Binder edits against a Roseibium DUF1036 protein

The target is a DUF1036 domain-containing protein from Roseibium.

Target sequence: MASQDAQAGLRVCNGSVDLVNVAIGYDTEEGLRTEGWWTITANACSQVLQEPLKAENYYLHVSDGFGEGRLGGDVTLCIRQEKFVLFDGDQCWQRGLIEADFFKIETEGAEDWTVLLSYD

Starting binder sequence: LSEREKEMLEELKKRFNERFGKYGYEAKIEDGILYIYAKDGAIVARIMAKGDRLLLTLPGKMPVAIISKNMRKLIEMALDFFEEFLKELAQ

All structures and binding effects here are computational predictions, not experimental measurements.

Round 1 applies V64Q + I67M to the starting design, our first reference, and computed binding goes down sharply. Both positions lie on binder strand 5, which pairs with a target strand through backbone hydrogen bonds. In the reference, V64 touches target T114 and L116, and I67 meets target F103 and V115. The variant has no reliable pose, so its contacts cannot be read. Valine and isoleucine branch close to the backbone and favor strands, so losing both may weaken the pairing.

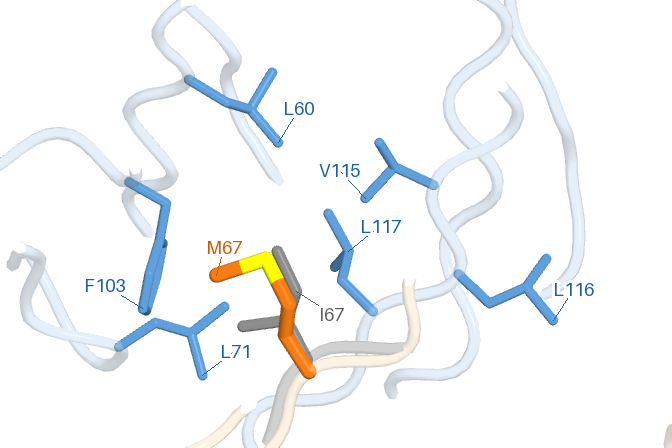
I67M near target F103 and V115, with the variant laid onto the earlier pose, the old side chain gray, the new one orange and target residues blue. Here and below, any dashes link polar atoms that lie close in one sampled model; the discussion ignores those that don't recur across predictions.

Round 2 makes the single edit S68E, which is predicted to be very harmful. Binder S68, in the loop after strand 5, hydrogen bonds to the backbone of target S118. With glutamate, the complex cannot be placed with confidence. A longer, charged side chain probably fits poorly so close to the target backbone.

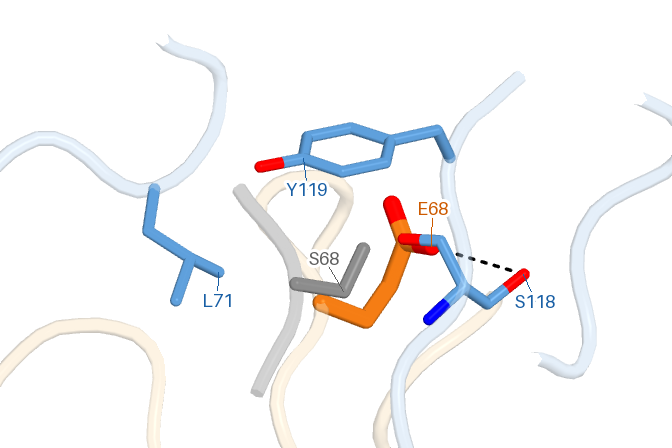
S68E beside target L71, S118 and Y119.

With I67V + K73R in round 3, computed binding goes up. Binder V67 keeps the backbone bonds to target L116 and S118 and the contact with F103, while exchanging V115 for L117. On binder helix 2, K73 only rested against target S118, whereas R73 also hydrogen bonds to it and to the backbone of target G15. Arginine's broad tip suits such bridging. Elsewhere, binder N70 gains a bond to the target D120 backbone, and binder R53 loses one to target K104. This round cannot divide the credit, and both edits enter the reference.

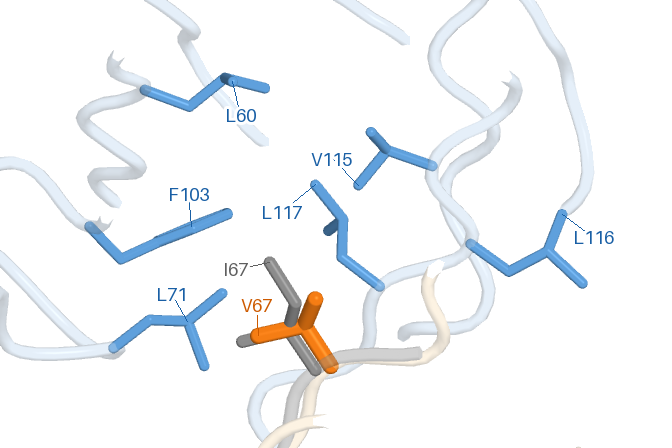
I67V among target F103, V115, L116 and L117.

Round 4 tries L55P + F81E, and computed binding drops steeply. Position 55 on binder strand 4 still touches target W113, and position 81 on helix 2 still touches target L116. However, binder V64 and I66 lose L116, and binder P63 loses target A110. Proline tends to disrupt strands, and glutamate puts charge against a nonpolar surface, so either could be responsible. The reference stands.

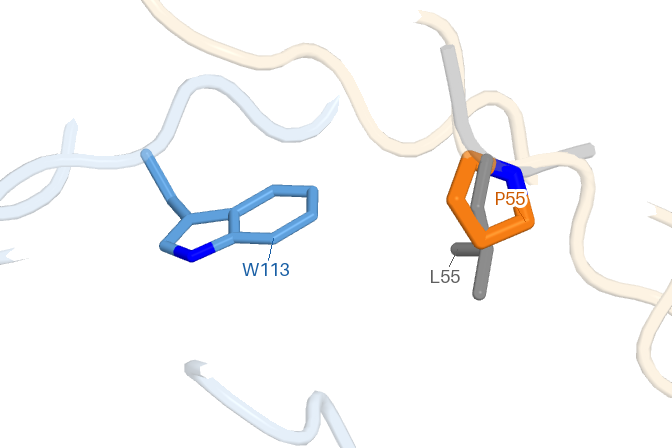
L55P next to target W113.

In round 5, V64Q + F81I is predicted to be strongly harmful. Binder V64 and F81 both touch target L116 in the reference, and the variant yields no trustworthy pose. A polar glutamine and a smaller isoleucine may cover that leucine poorly. V64Q has now appeared in two large declines, though each time with another edit.

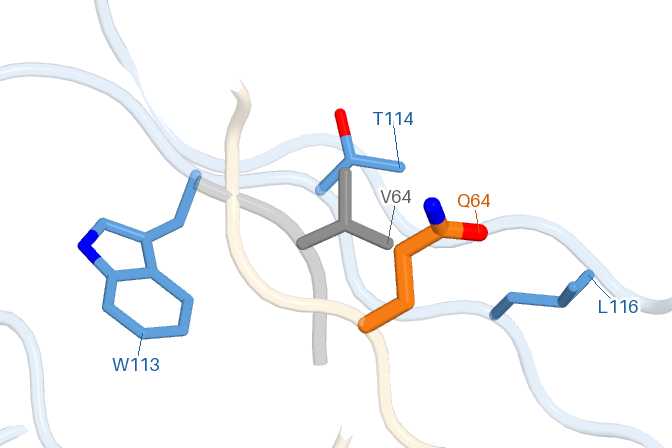
V64Q near target W113, T114 and L116.

Round 6 brings K6L + M62R, and computed binding stays about level. Position 6, on binder helix 1, has no lasting target contact as either residue. Binder M62, in a loop, lies against target D112, W113 and T114. Arginine gives up W113 and adds a salt bridge to D112. An exposed charge pair competes with water, which may explain the lack of gain. Neither edit is kept.

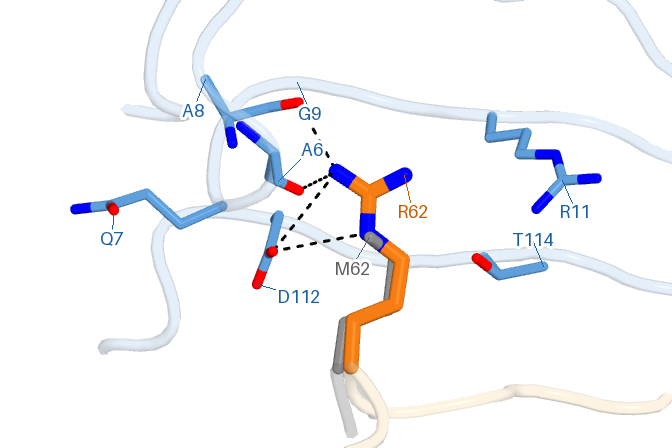
M62R near target D112 and T114.

Round 7 tests A65G alone, and computed binding goes far down. On binder strand 5, glycine preserves the backbone bonds to target T114 and L116 but loses alanine's contact with target W113. Binder N70 also loses its bond to target D120. Removing one methyl group probably leaves a gap and makes the strand more flexible, so alanine stays.

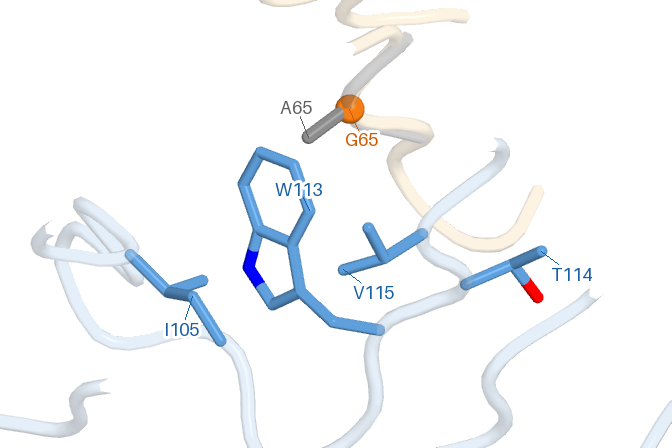
A65G beside target I105, W113, T114 and V115.

S68R + K69R, in round 8, is predicted to do great harm. In the reference, these binder loop residues contact the backbone of target S118 and the side chain of target L71, respectively. The variant's placement is too uncertain to interpret. Given S68E, a long side chain of either charge seems a poor fit at position 68, although K69R may contribute.

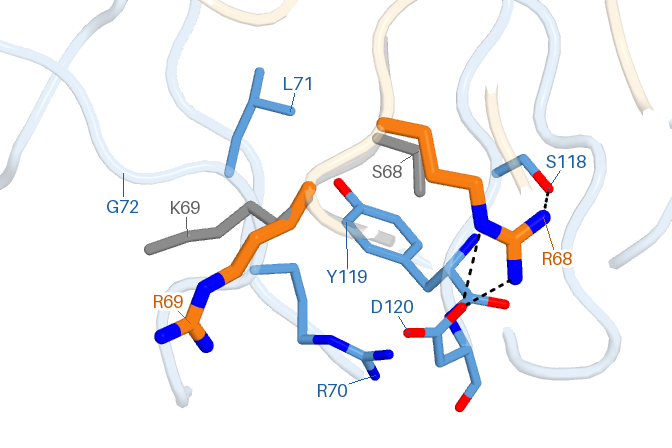
S68R + K69R near target L71, S118 and Y119.

Round 9 introduces M62G, which is predicted to be helpful. The binder's methionine touched target D112, W113 and T114, while glycine only grazes D112. The contacts do not explain the gain. Perhaps glycine lets the loop bend more comfortably into strand 5, a freedom that neither methionine nor arginine offers. M62G joins the reference.

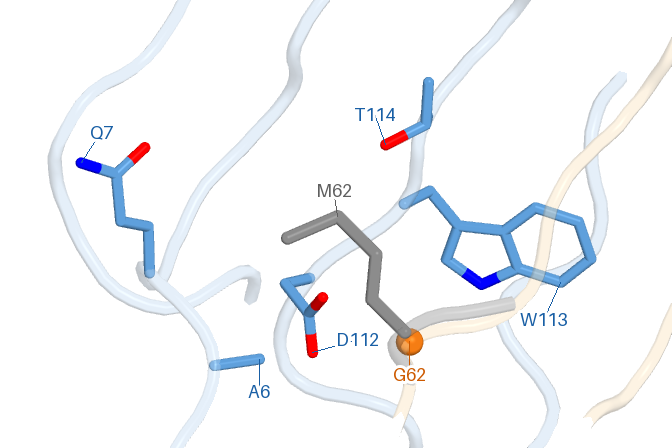
M62G near target D112, W113 and T114.

In round 10, K69M leaves computed binding essentially unchanged. Both binder side chains lean on target L71. Lysine has a long nonpolar stem that methionine can mimic, so this loop contact probably does not depend on charge. The reference retains lysine.

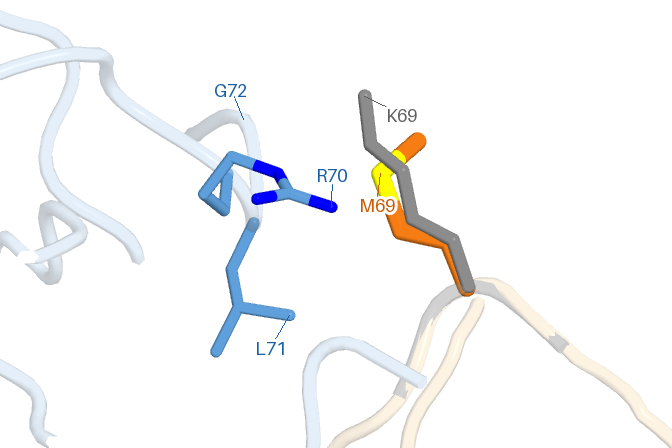
K69M beside target R70, L71 and G72.

Round 11 pairs M48R + F82L, and computed binding rises. M48, on binder strand 3, had no steady target contact, but arginine reaches a salt bridge with target E108. Position 82, on helix 2, makes no steady contact before or after. The new charge pair is the visible explanation, though F82L could act through the binder's own fold. Both edits are carried forward.

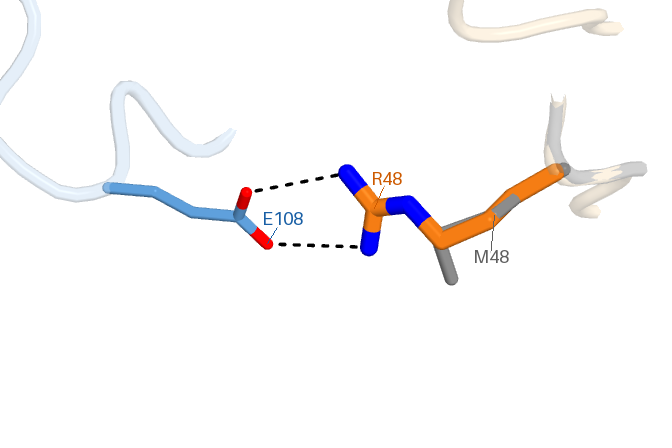
M48R with target E108.

For P63S + V67T in round 12, computed binding goes down, and the pose changes. Binder P63 nestled against target A110 and W113, with a backbone bond to T114. Serine instead hydrogen bonds to W113, touches V115 and adds a backbone bond to L116. Binder T67 leaves target F103 and L117 for L71 and Y119, keeping only S118 as a backbone partner. These polar replacements seem to let the strand slip into a less favorable alignment, and they are dropped.

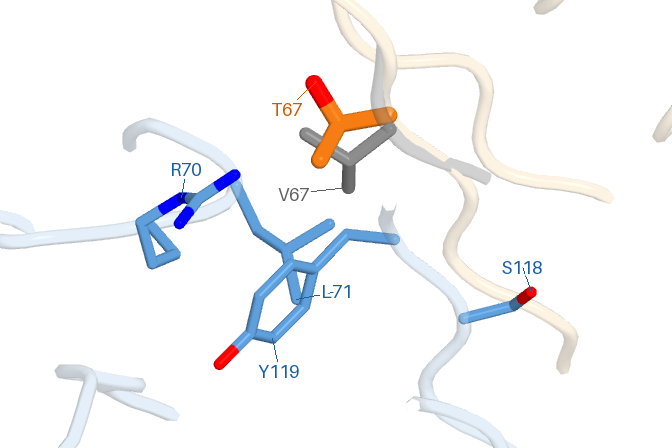
V67T near target L71, S118 and Y119, with the old binder laid onto the new pose.

Round 13 combines K69R + M77S and is predicted to be severely harmful. Binder R69 still touches target L71. On helix 2, M77 covered target L116, L117 and S118, whereas serine only hydrogen bonds to S118. Binder V64, V67 and N70 each lose a contact too. Uncovering the target's leucines is the likelier cause, but K69R has not been tested alone. The reference is unchanged.

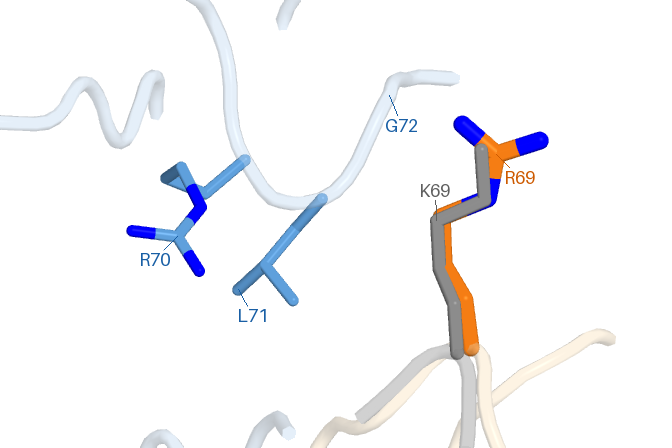
K69R beside target R70, L71 and G72.

With A65W in round 14, computed binding falls. The binder's tryptophan keeps the backbone bonds and reaches target F103, K104, I105 and V115, but no longer touches W113. The salt bridges from binder R48 to target E108 and binder K50 to target E106 disappear. The large ring probably pushes its surroundings apart. Alanine, which remains in place, appears to fill this space better than either glycine or tryptophan.

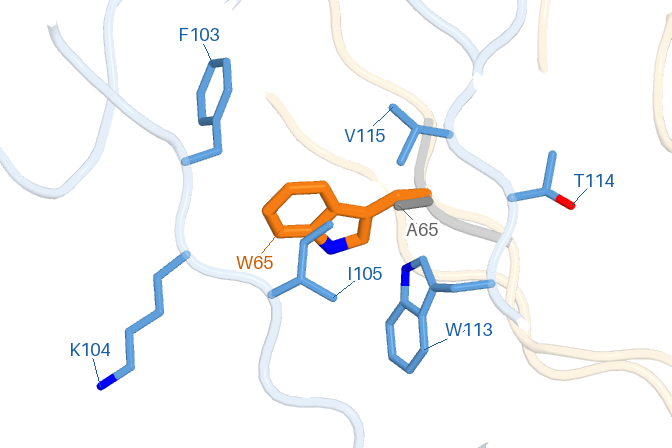
A65W among target F103, K104, I105 and V115.

Round 15 makes L55V + S68D, and computed binding goes down a long way. Binder V55 still meets target W113. Binder D68 touches and hydrogen bonds to target S118, replacing serine's bond to its backbone. Nearby, binder N70 and R73 lose their bonds to the backbones of target D120 and G15. This fits a need for a small, neutral residue at 68, though the shorter valine may also cost something. Neither edit is adopted.

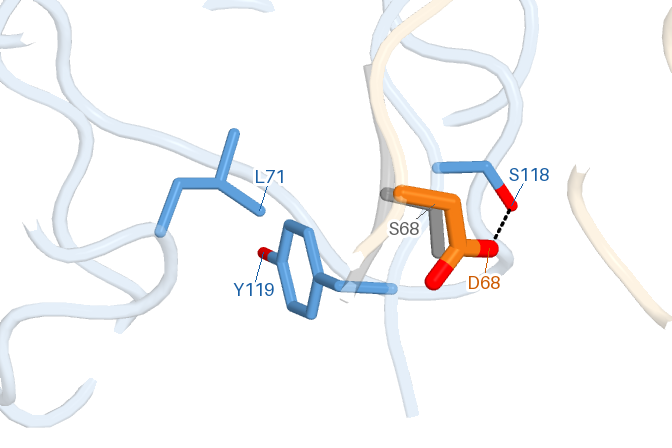
S68D beside target L71, S118 and Y119.

The I66V edit of round 16 is predicted to be harmless. On binder strand 5, isoleucine rests against target L116, which valine scarcely reaches. Binder R73 loses target S118, while it and binder N70 gain contact with target D120. Other binder residues around L116 may make the missing methyl group dispensable. With no gain, I66 stays.

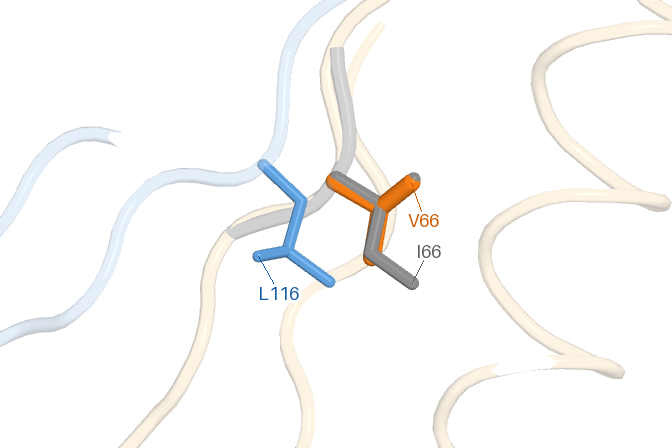
I66V next to target L116.

Round 17 restores the original isoleucine with V67I, and computed binding holds steady. The binder residue keeps target F103 and both backbone bonds, trading target L117 back for V115. Either branched, nonpolar side chain seems to serve. This suggests that K73R supplied the gain in round 3, although the surrounding design has since changed. The reference keeps valine.

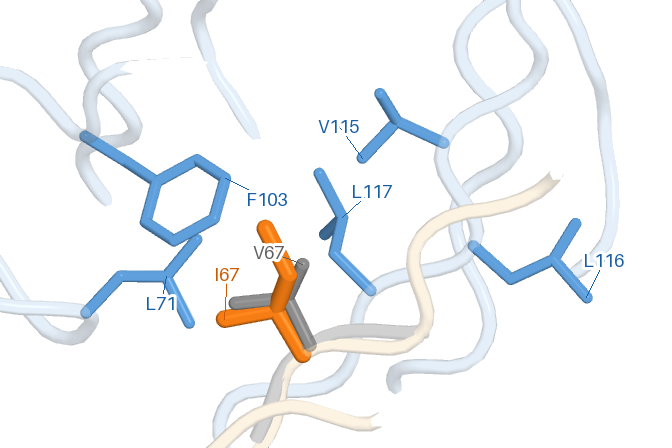
V67I among target F103, V115 and L117.

In round 18, K50E + M77F sends computed binding sharply down. On binder strand 3, K50 formed a salt bridge with target E106, and glutamate now puts two negative charges together. Binder F77 keeps target L116 and S118 but swaps L117 for G15, and binder N70 loses its bond to target D120. Repulsion and a rigid ring's poorer fit are both plausible causes, and neither edit is kept.

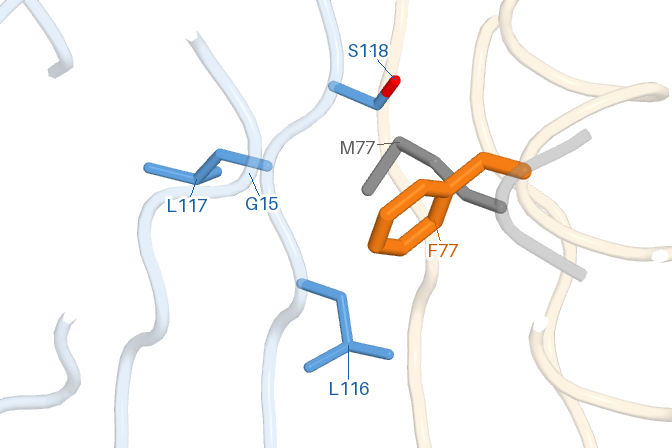
M77F near target G15, L116, L117 and S118.

The best design is the reference from round 11, carrying M48R + M62G + I67V + K73R + F82L. Its computed binding is far above that of the start, and its interface is predicted with confidence.

Final binder sequence: LSEREKEMLEELKKRFNERFGKYGYEAKIEDGILYIYAKDGAIVARIRAKGDRLLLTLPGKGPVAIVSKNMRRLIEMALDFLEEFLKELAQ

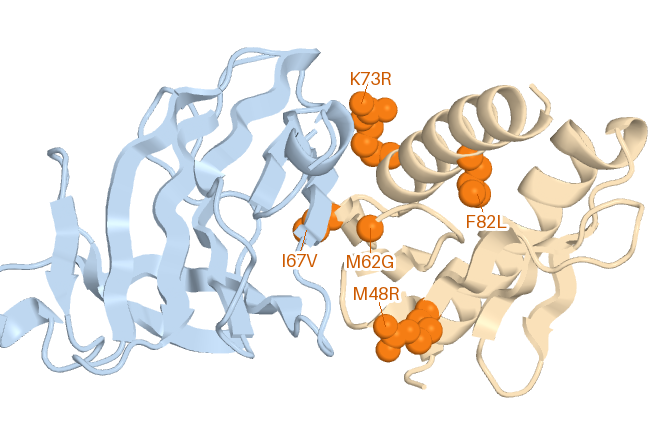
The whole final complex, with the target pale blue, the binder pale orange and side chains that differ from the start as orange spheres.

The predictions favor a binder whose residues 63 to 67 pair with the target strand from T114 to S118, surrounded by well-fitted nonpolar side chains. In the best design, binder L55, P63 and A65 meet target W113, while binder V64, I66, M77 and F81 cover target L116. Binder position 65 favors alanine, and position 67 takes valine or isoleucine against target F103.

Around that core, the predictions favor glycine at binder position 62, serine at 68, a long side chain such as lysine or methionine at 69, and probably arginine at 73 to reach target G15 and S118. Positive binder residues at 48, 50 and 53 complement target E108, E106 and D74. The clearest things to avoid are removing or greatly enlarging the side chain at 65 and putting charge at 68. Paired edits also warn against polar replacements in the nonpolar core, proline at 55 and a negative charge facing target E106.